The target is a putative bacterial pre-16S rRNA nuclease.

Target sequence: MRWLGLDVGQRRIGIALSDPLELFAQGYSVLERSQSLNRDLEYLSGVIARETVEGIVIGLPKNMNGTEGPMAEKVRDFGRRLEEKTGLPVIFWDERLTTLAAERTLLEADLSRKKRKQKIDQVAAVFILQNYLDYRRKG

Starting minibinder sequence: YEELYRGNRALKRHVRRELRALGRDPEPVLGVLDDQFARLIAAGKENGDEDNARIQFILNQKFAAQFLRQMAQ

In silico complex, binder last:
Amino acid sequence: MRWLGLDVGQRRIGIALSDPLELFAQGYSVLERSQSLNRDLEYLSGVIARETVEGIVIGLPKNMNGTEGPMAEKVRDFGRRLEEKTGLPVIFWDERLTTLAAERTLLEADLSRKKRKQKIDQVAAVFILQNYLDYRRKG
Amino acid sequence: YEELYRGNRALKRHVRRELRALGRDPEPVLGVLDDQFARLIAAGKENGDEDNARIQFILNQKFAAQFLRQMAQ
């Protein structure tokens, strides 16, 4: 089944997509969030339909001590609404280490600070999705 | 883009060799790698974003390496 990986932020959503064999995540795009939650959900539903996505994993921003704050609550609400709209399973995945991994990858690619800021959300979404795929393969 | 093609051939050769050594059929995995490589090239050309193609290829290498480590367990 093909999975969609999301890094849901306040201003942007990083989007990643897997292969149908659940092996590898690949960056898809970055959505600049609108002021309308429904417009953001409609956009993602379009991607889901176009790419034949059958499962969704969303990164869950936790505090470094493992507790959840207001942003985690917003992300859980976003995922709930997306699940309602699409009928697809939504998995929340701990993202505490994915931003660091994404930044390291962008430095390896020798991107300027400006370019890294443009790509970080997409690459973070890739790591969120890939970490979930690796976990499923073990289980 | 020539560097990426060379790198992808090397990656595929490595994955094929390692999976065969583990007694696994490499072709499904190689097919996925081919598909993803085609997507990253097309996206890079459509958007004029060679950096994105390079980033994704680095990720392909990392993820394939992790995949092979899991298969060897």

All structures and outcomes here are computed predictions rather than measurements, and real binding may differ.

Round 1 applies p.Lys62Val to the starting design, the first parent, and the variant ranks about the same. In the binder's third helix, Lys62 forms a salt bridge with the target's Glu108, whereas the short, uncharged valine makes no lasting contact. The charge pair seems to add little, as is common when water competes for both partners. The parent is replaced only when a variant ranks higher, so lysine stays.

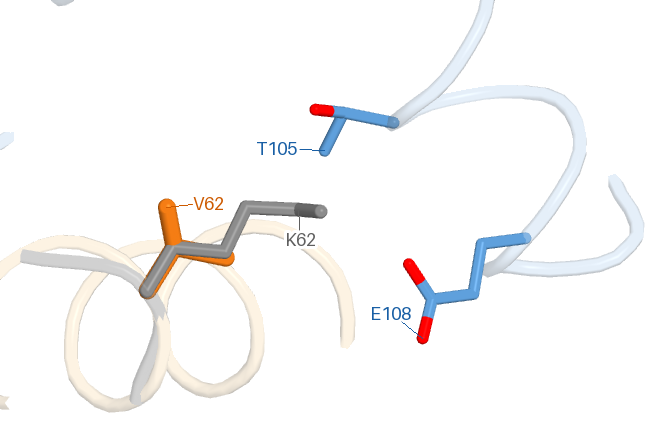
The p.Lys62Val site, with the old side chain in gray, the new one in orange, and target residues Thr105 and Glu108 in blue. Each close-up shows one of several predicted models, with close polar atoms joined by dashes; only those that persist from model to model count as bonds in the text.

In round 2, p.Arg39Gly leaves predicted binding essentially unchanged. Arg39, on the binder's second helix, pairs with the target's Glu51 but also lies near the positive charge of target Arg2. Glycine gives up the attraction and the repulsion together, and the two effects may roughly cancel.

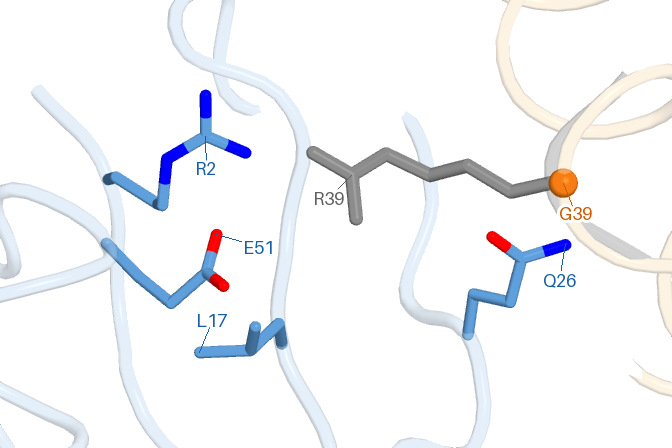
The p.Arg39Gly site beside target Arg2, Leu17, Gln26 and Glu51.

Round 3 tests p.Phe67Tyr, which ranks level with the parent. Either ring at this third-helix position rests against the target's Leu23, Phe24 and Arg137. Tyrosine preserves the aromatic packing, and its added hydroxyl finds no hydrogen-bond partner on the target.

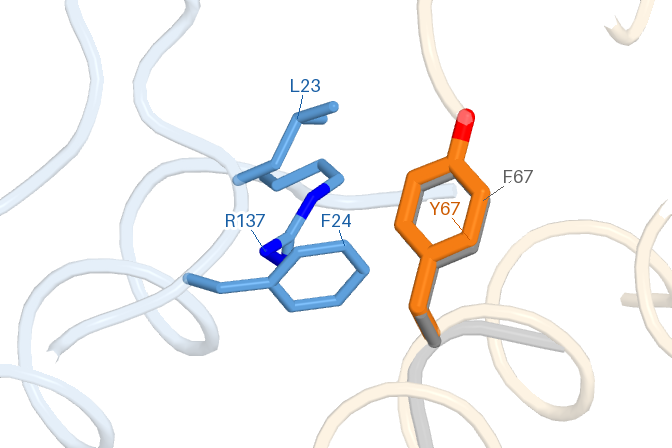
Mutation p.Phe67Tyr with target Leu23, Phe24 and Arg137.

With p.Ile55Tyr, round 4 brings neither a predicted gain nor a loss. Ile55, in the binder's third helix, lies against target Leu106, Leu111 and Lys119. Tyrosine trades the Leu111 contact for target Val123 and hydrogen-bonds to target Gln122. Nearby, binder Asn52 switches its hydrogen bond from Gln122 to Lys119, while binder Gln56 picks up Gln122. The patch appears able to rearrange around a larger residue without profiting from it.

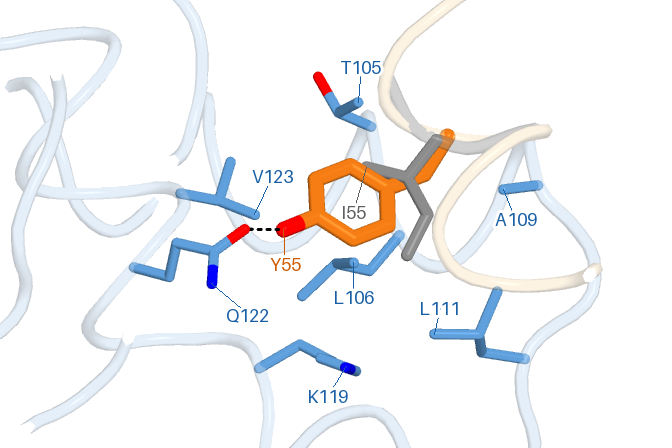
Mutation p.Ile55Tyr among target residues including Leu106, Leu111, Lys119, Gln122 and Val123.

Round 5 introduces p.Arg39Trp, and the ranking again holds steady. The binder loses arginine's salt bridge to target Glu51 and its unfavorable proximity to target Arg2, while the indole settles against target Gln26 and Tyr28. Since glycine, arginine and tryptophan fare alike, this position probably contributes little.

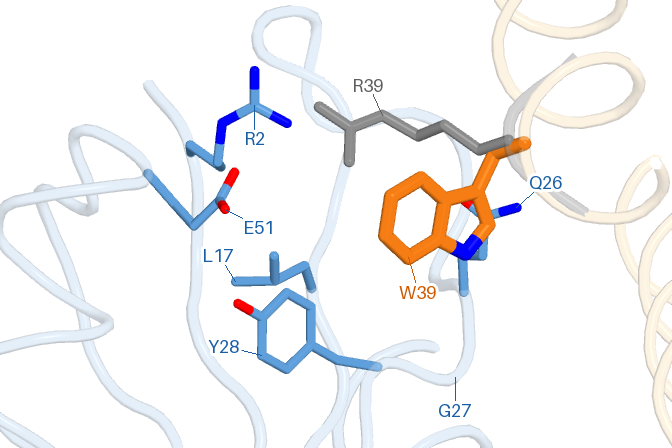
The p.Arg39Trp site with target residues including Arg2, Gln26, Tyr28 and Glu51.

The round 6 mutation, p.Leu40Asn, performs on a par with the parent in silico. Both leucine and asparagine only graze the target's Gln26 from the binder's second helix, so there is little packing to lose. Binder Asn52 drops its hydrogen bond to target Gln122 at no evident cost.

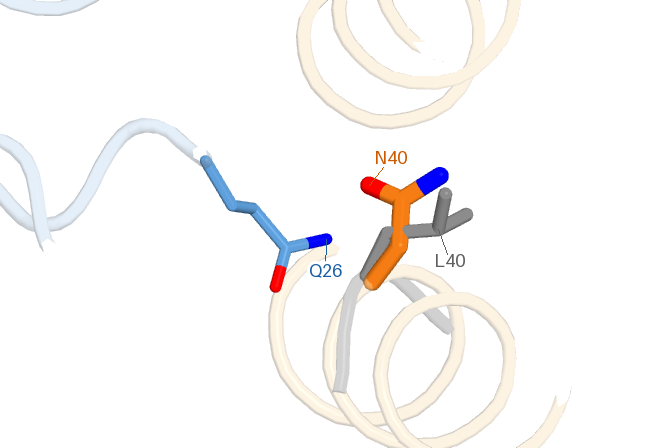
Mutation p.Leu40Asn next to target Gln26.

In round 7, p.Gln36Val is expected to bind about as well as the parent. Gln36, in the binder's second helix, contacts target Phe24 and Gln26, hydrogen-bonding to the backbone of the former and, through its own backbone, to the latter. Valine keeps only the packing against Gln26. Binder Arg39 now also leans on Gln26, and binder Asn52 shifts from target Gln122 to Lys119, adjustments that may offset the lost bonds.

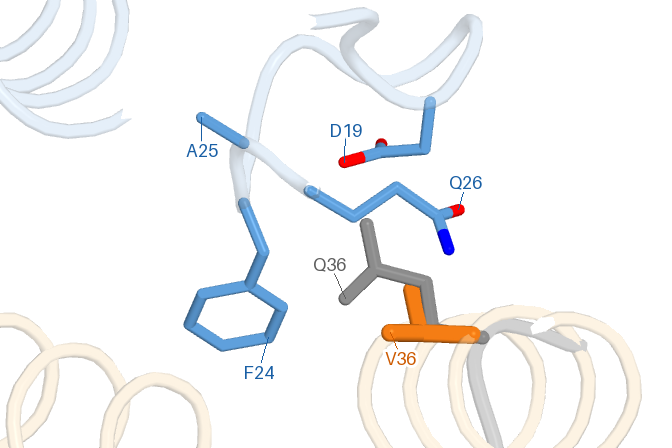
The p.Gln36Val site with target Asp19, Phe24, Ala25 and Gln26.

Round 8 tries p.Leu33Lys, and predicted binding is weaker. Leu33, on the binder's second helix, sits against the target's Phe24, and lysine still reaches that ring. The likely difference is chemical: a charged amine is costly to shield from water beside a nonpolar surface, and a slender chain covers the ring less well than branched leucine. The parent keeps Leu33.

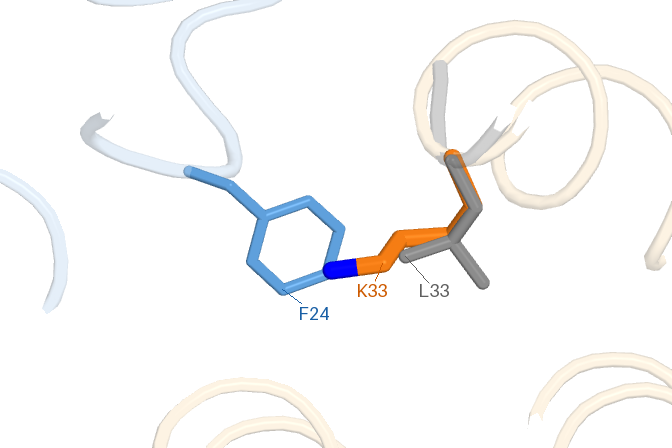
Mutation p.Leu33Lys beside target Phe24.

For p.Gln56Thr in round 9, the ranking shows no real change. From the binder's third helix, Gln56 touches target Gln26 and hydrogen-bonds to the backbone of target Gly27. The shorter threonine retains the packing but loses that bond, and binder Asn52 releases target Gln122. These polar links appear dispensable here.

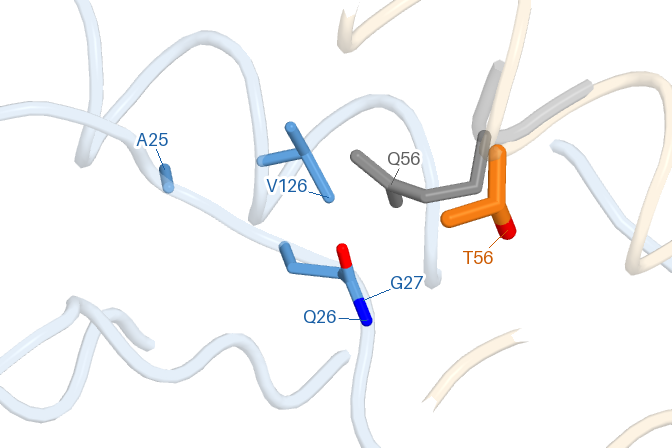
The p.Gln56Thr site with target Ala25, Gln26, Gly27 and Val126.

Round 10 makes p.Leu59Val, which matches the parent in silico. Leu59, in the binder's third helix, nestles against target Thr105, Val126 and Phe127, whereas valine merely brushes target Ala25, Thr105 and Val126. Binder Phe63 gains contact with Ala25, and binder Gln56 takes over from Asn52 in bonding to target Gln122. These neighbors may compensate for the smaller side chain.

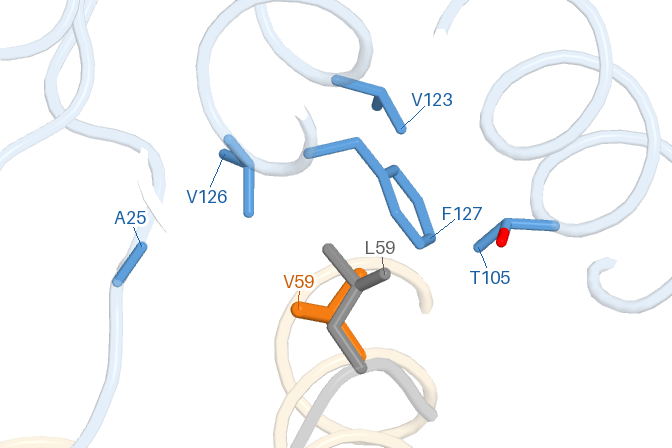
Mutation p.Leu59Val among target Ala25, Thr105, Val123, Val126 and Phe127.

In round 11, p.Phe63Tyr gives a predicted loss. Both rings, on the binder's third helix, fit among target Phe24, Val126, Phe127 and Gln130, but the new hydroxyl gains no hydrogen bond to the target in this largely nonpolar pocket. Although binder Gln56 replaces Asn52 at target Gln122, farther along the helix binder Gln70 and Met71 lose their packing against target Asp134 and Arg137, respectively. The hydroxyl tolerated at binder position 67 may be hard to bury here without nudging the helix, and the mutation is dropped.

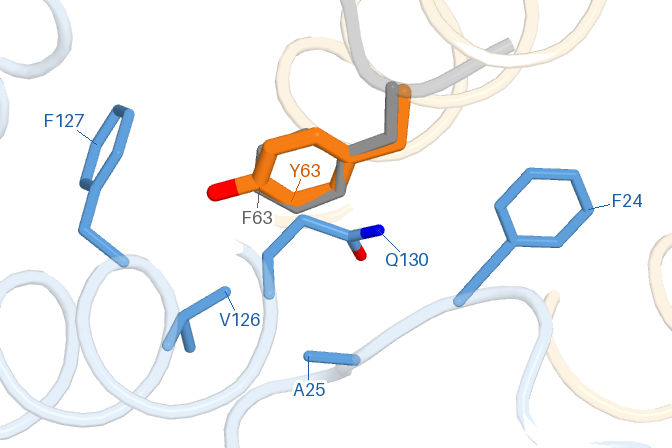
The p.Phe63Tyr site with target Phe24, Ala25, Val126, Phe127 and Gln130.

Round 12 tests p.Glu3Pro, and the variant outperforms the parent in silico. Neither residue makes sustained contact with the target from the start of the binder's first helix, so contacts do not explain the result. Proline is often well accommodated in a helix's first turn and might favor the binder's own fold. This variant becomes the parent.

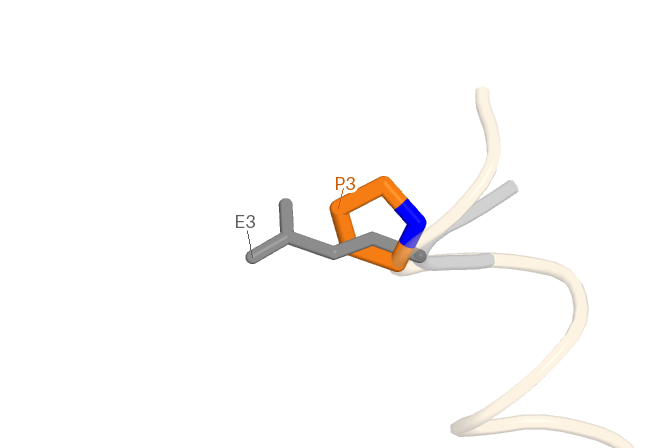
The p.Glu3Pro site, with no target residue near enough to be drawn.

Built on that parent, p.Ala64Leu ranks lower in round 13. Ala64, in the binder's third helix, only skims target Phe24. Leucine engages the ring properly, but binder Val32 loses its own contact with it. New contacts from binder Asn52, Ile58 and Gln70 to target Lys119, Thr105 and Arg137, respectively, do not make up the difference. The extra bulk may crowd the residues around Phe24, and alanine is retained.

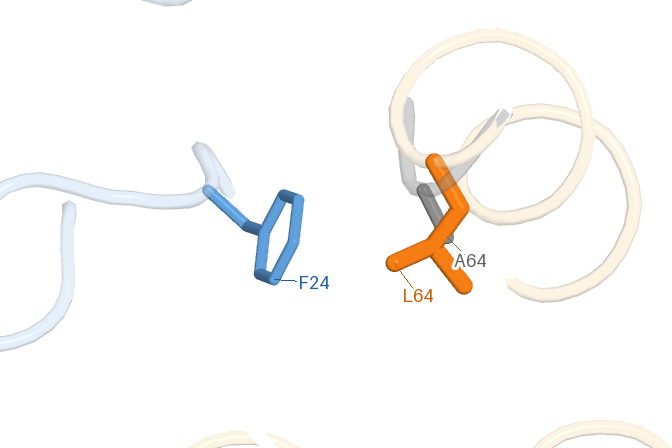
Mutation p.Ala64Leu next to target Phe24.

Round 14 brings p.Phe63Arg, which is expected to make a weaker binder. Arginine keeps contact with target Phe24 and Gln130, and both touches target Ala25 and hydrogen-bonds to its backbone, but it abandons target Val126 and Phe127. Binder Gln56 gains a bond to target Gln122 while leaving target Gln26, and binder Ile58 parts from target Glu108. The added bonds probably cannot repay the cost of placing a charge in a greasy pocket, and the parent stands.

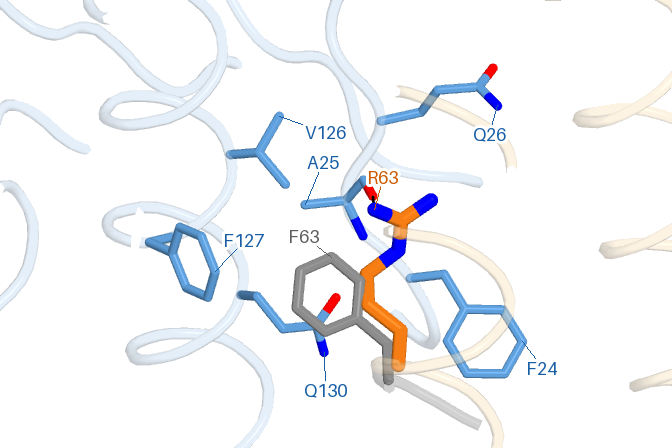
The p.Phe63Arg site with target Phe24, Ala25, Gln26, Val126, Phe127 and Gln130.

In round 15, p.Asn60Leu makes predicted binding stronger. Asn60, in the binder's third helix, has no persistent target contact, whereas leucine packs against target Phe24. Binder Gln36 exchanges its hydrogen bond to the Phe24 backbone for one to target Gln26, and binder Gln56 replaces Asn52 at target Gln122. Unlike leucine at position 64, this one joins Phe24 without displacing binder Val32, which suggests that it fills available space with well-matched nonpolar surface. The mutation is carried forward alongside p.Glu3Pro.

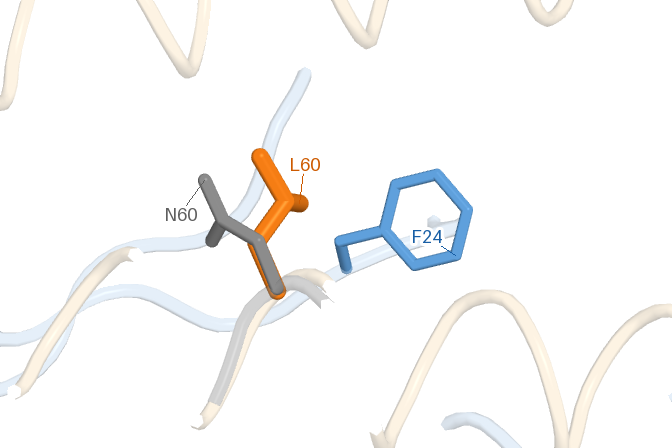
Mutation p.Asn60Leu beside target Phe24.

Round 16 introduces p.Met71Tyr, which underperforms the new parent in silico. Near the end of the binder's third helix, Met71 lies along target Arg137, while tyrosine holds no stable contact with the target. Flexible methionine can presumably mold itself to the arginine side chain in a way that the rigid ring cannot at this spot. Methionine stays.

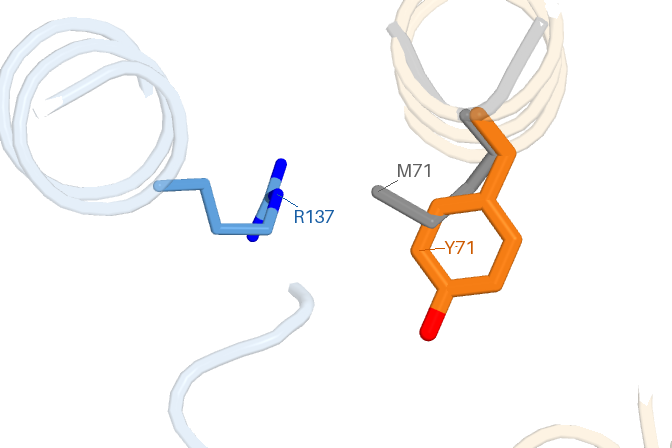
The p.Met71Tyr site with target Arg137.

With p.Phe63Ala, round 17 yields a variant that ranks about even with the parent, and it is not adopted. Alanine still touches target Phe24 and Gln130 but no longer reaches target Val126 or Phe127, and binder Gln36 loses its packing against target Gln26. The predicted losses with tyrosine and arginine therefore seem to reflect bulky polar groups in the pocket more than a need for phenylalanine. Only the alanine variant carries binder Leu60, however, which may cushion removal of the ring.

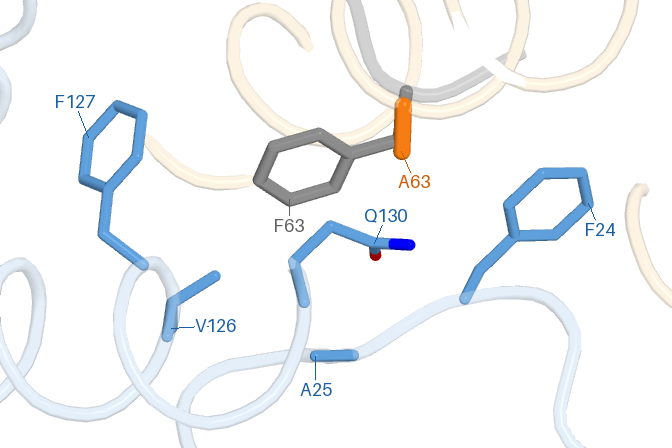
Mutation p.Phe63Ala among target Phe24, Ala25, Val126, Phe127 and Gln130.

The best design overall is p.Glu3Pro + p.Asn60Leu, which ranks far higher than the starting design and has a confidently predicted interface.

Its sequence: YEPLYRGNRALKRHVRRELRALGRDPEPVLGVLDDQFARLIAAGKENGDEDNARIQFILLQKFAAQFLRQMAQ

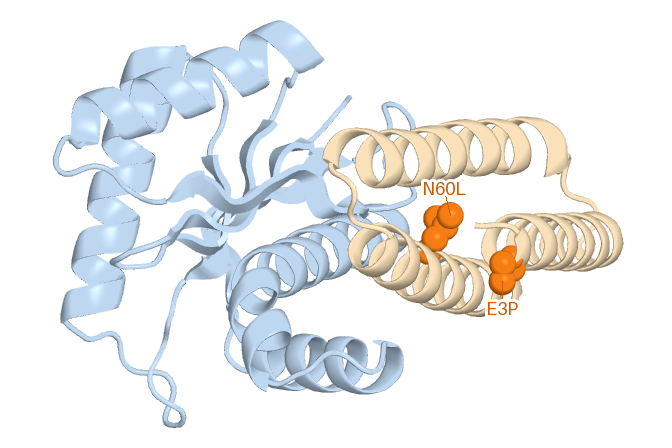
The whole final complex, with the target in pale blue, the binder in pale orange and the side chains of p.Glu3Pro + p.Asn60Leu as orange spheres.

The predictions favor a binder that surrounds the target's Leu23 and Phe24 loop with nonpolar side chains of the appropriate size. Binder Val29, Val32 and Leu33 supply these from the second helix, and Leu60, Phe63, Ala64 and Phe67 from the third. Leucine is favored at 33 and 60 and small alanine at 64, while 63 accepts phenylalanine or, at least alongside Leu60, alanine, and 67 accepts phenylalanine or tyrosine. Beyond this cluster, the predictions prefer methionine to tyrosine at binder position 71, against target Arg137, and proline to glutamate at binder position 3, away from the interface.

Binder positions 36, 39, 40, 55, 56, 59 and 62 tolerate the individual substitutions tried, even where a salt bridge or hydrogen bond disappears. The changes to avoid, according to the predictions, are a positive charge at 33, a large polar or charged side chain at 63, extra bulk at 64 and a rigid ring at 71.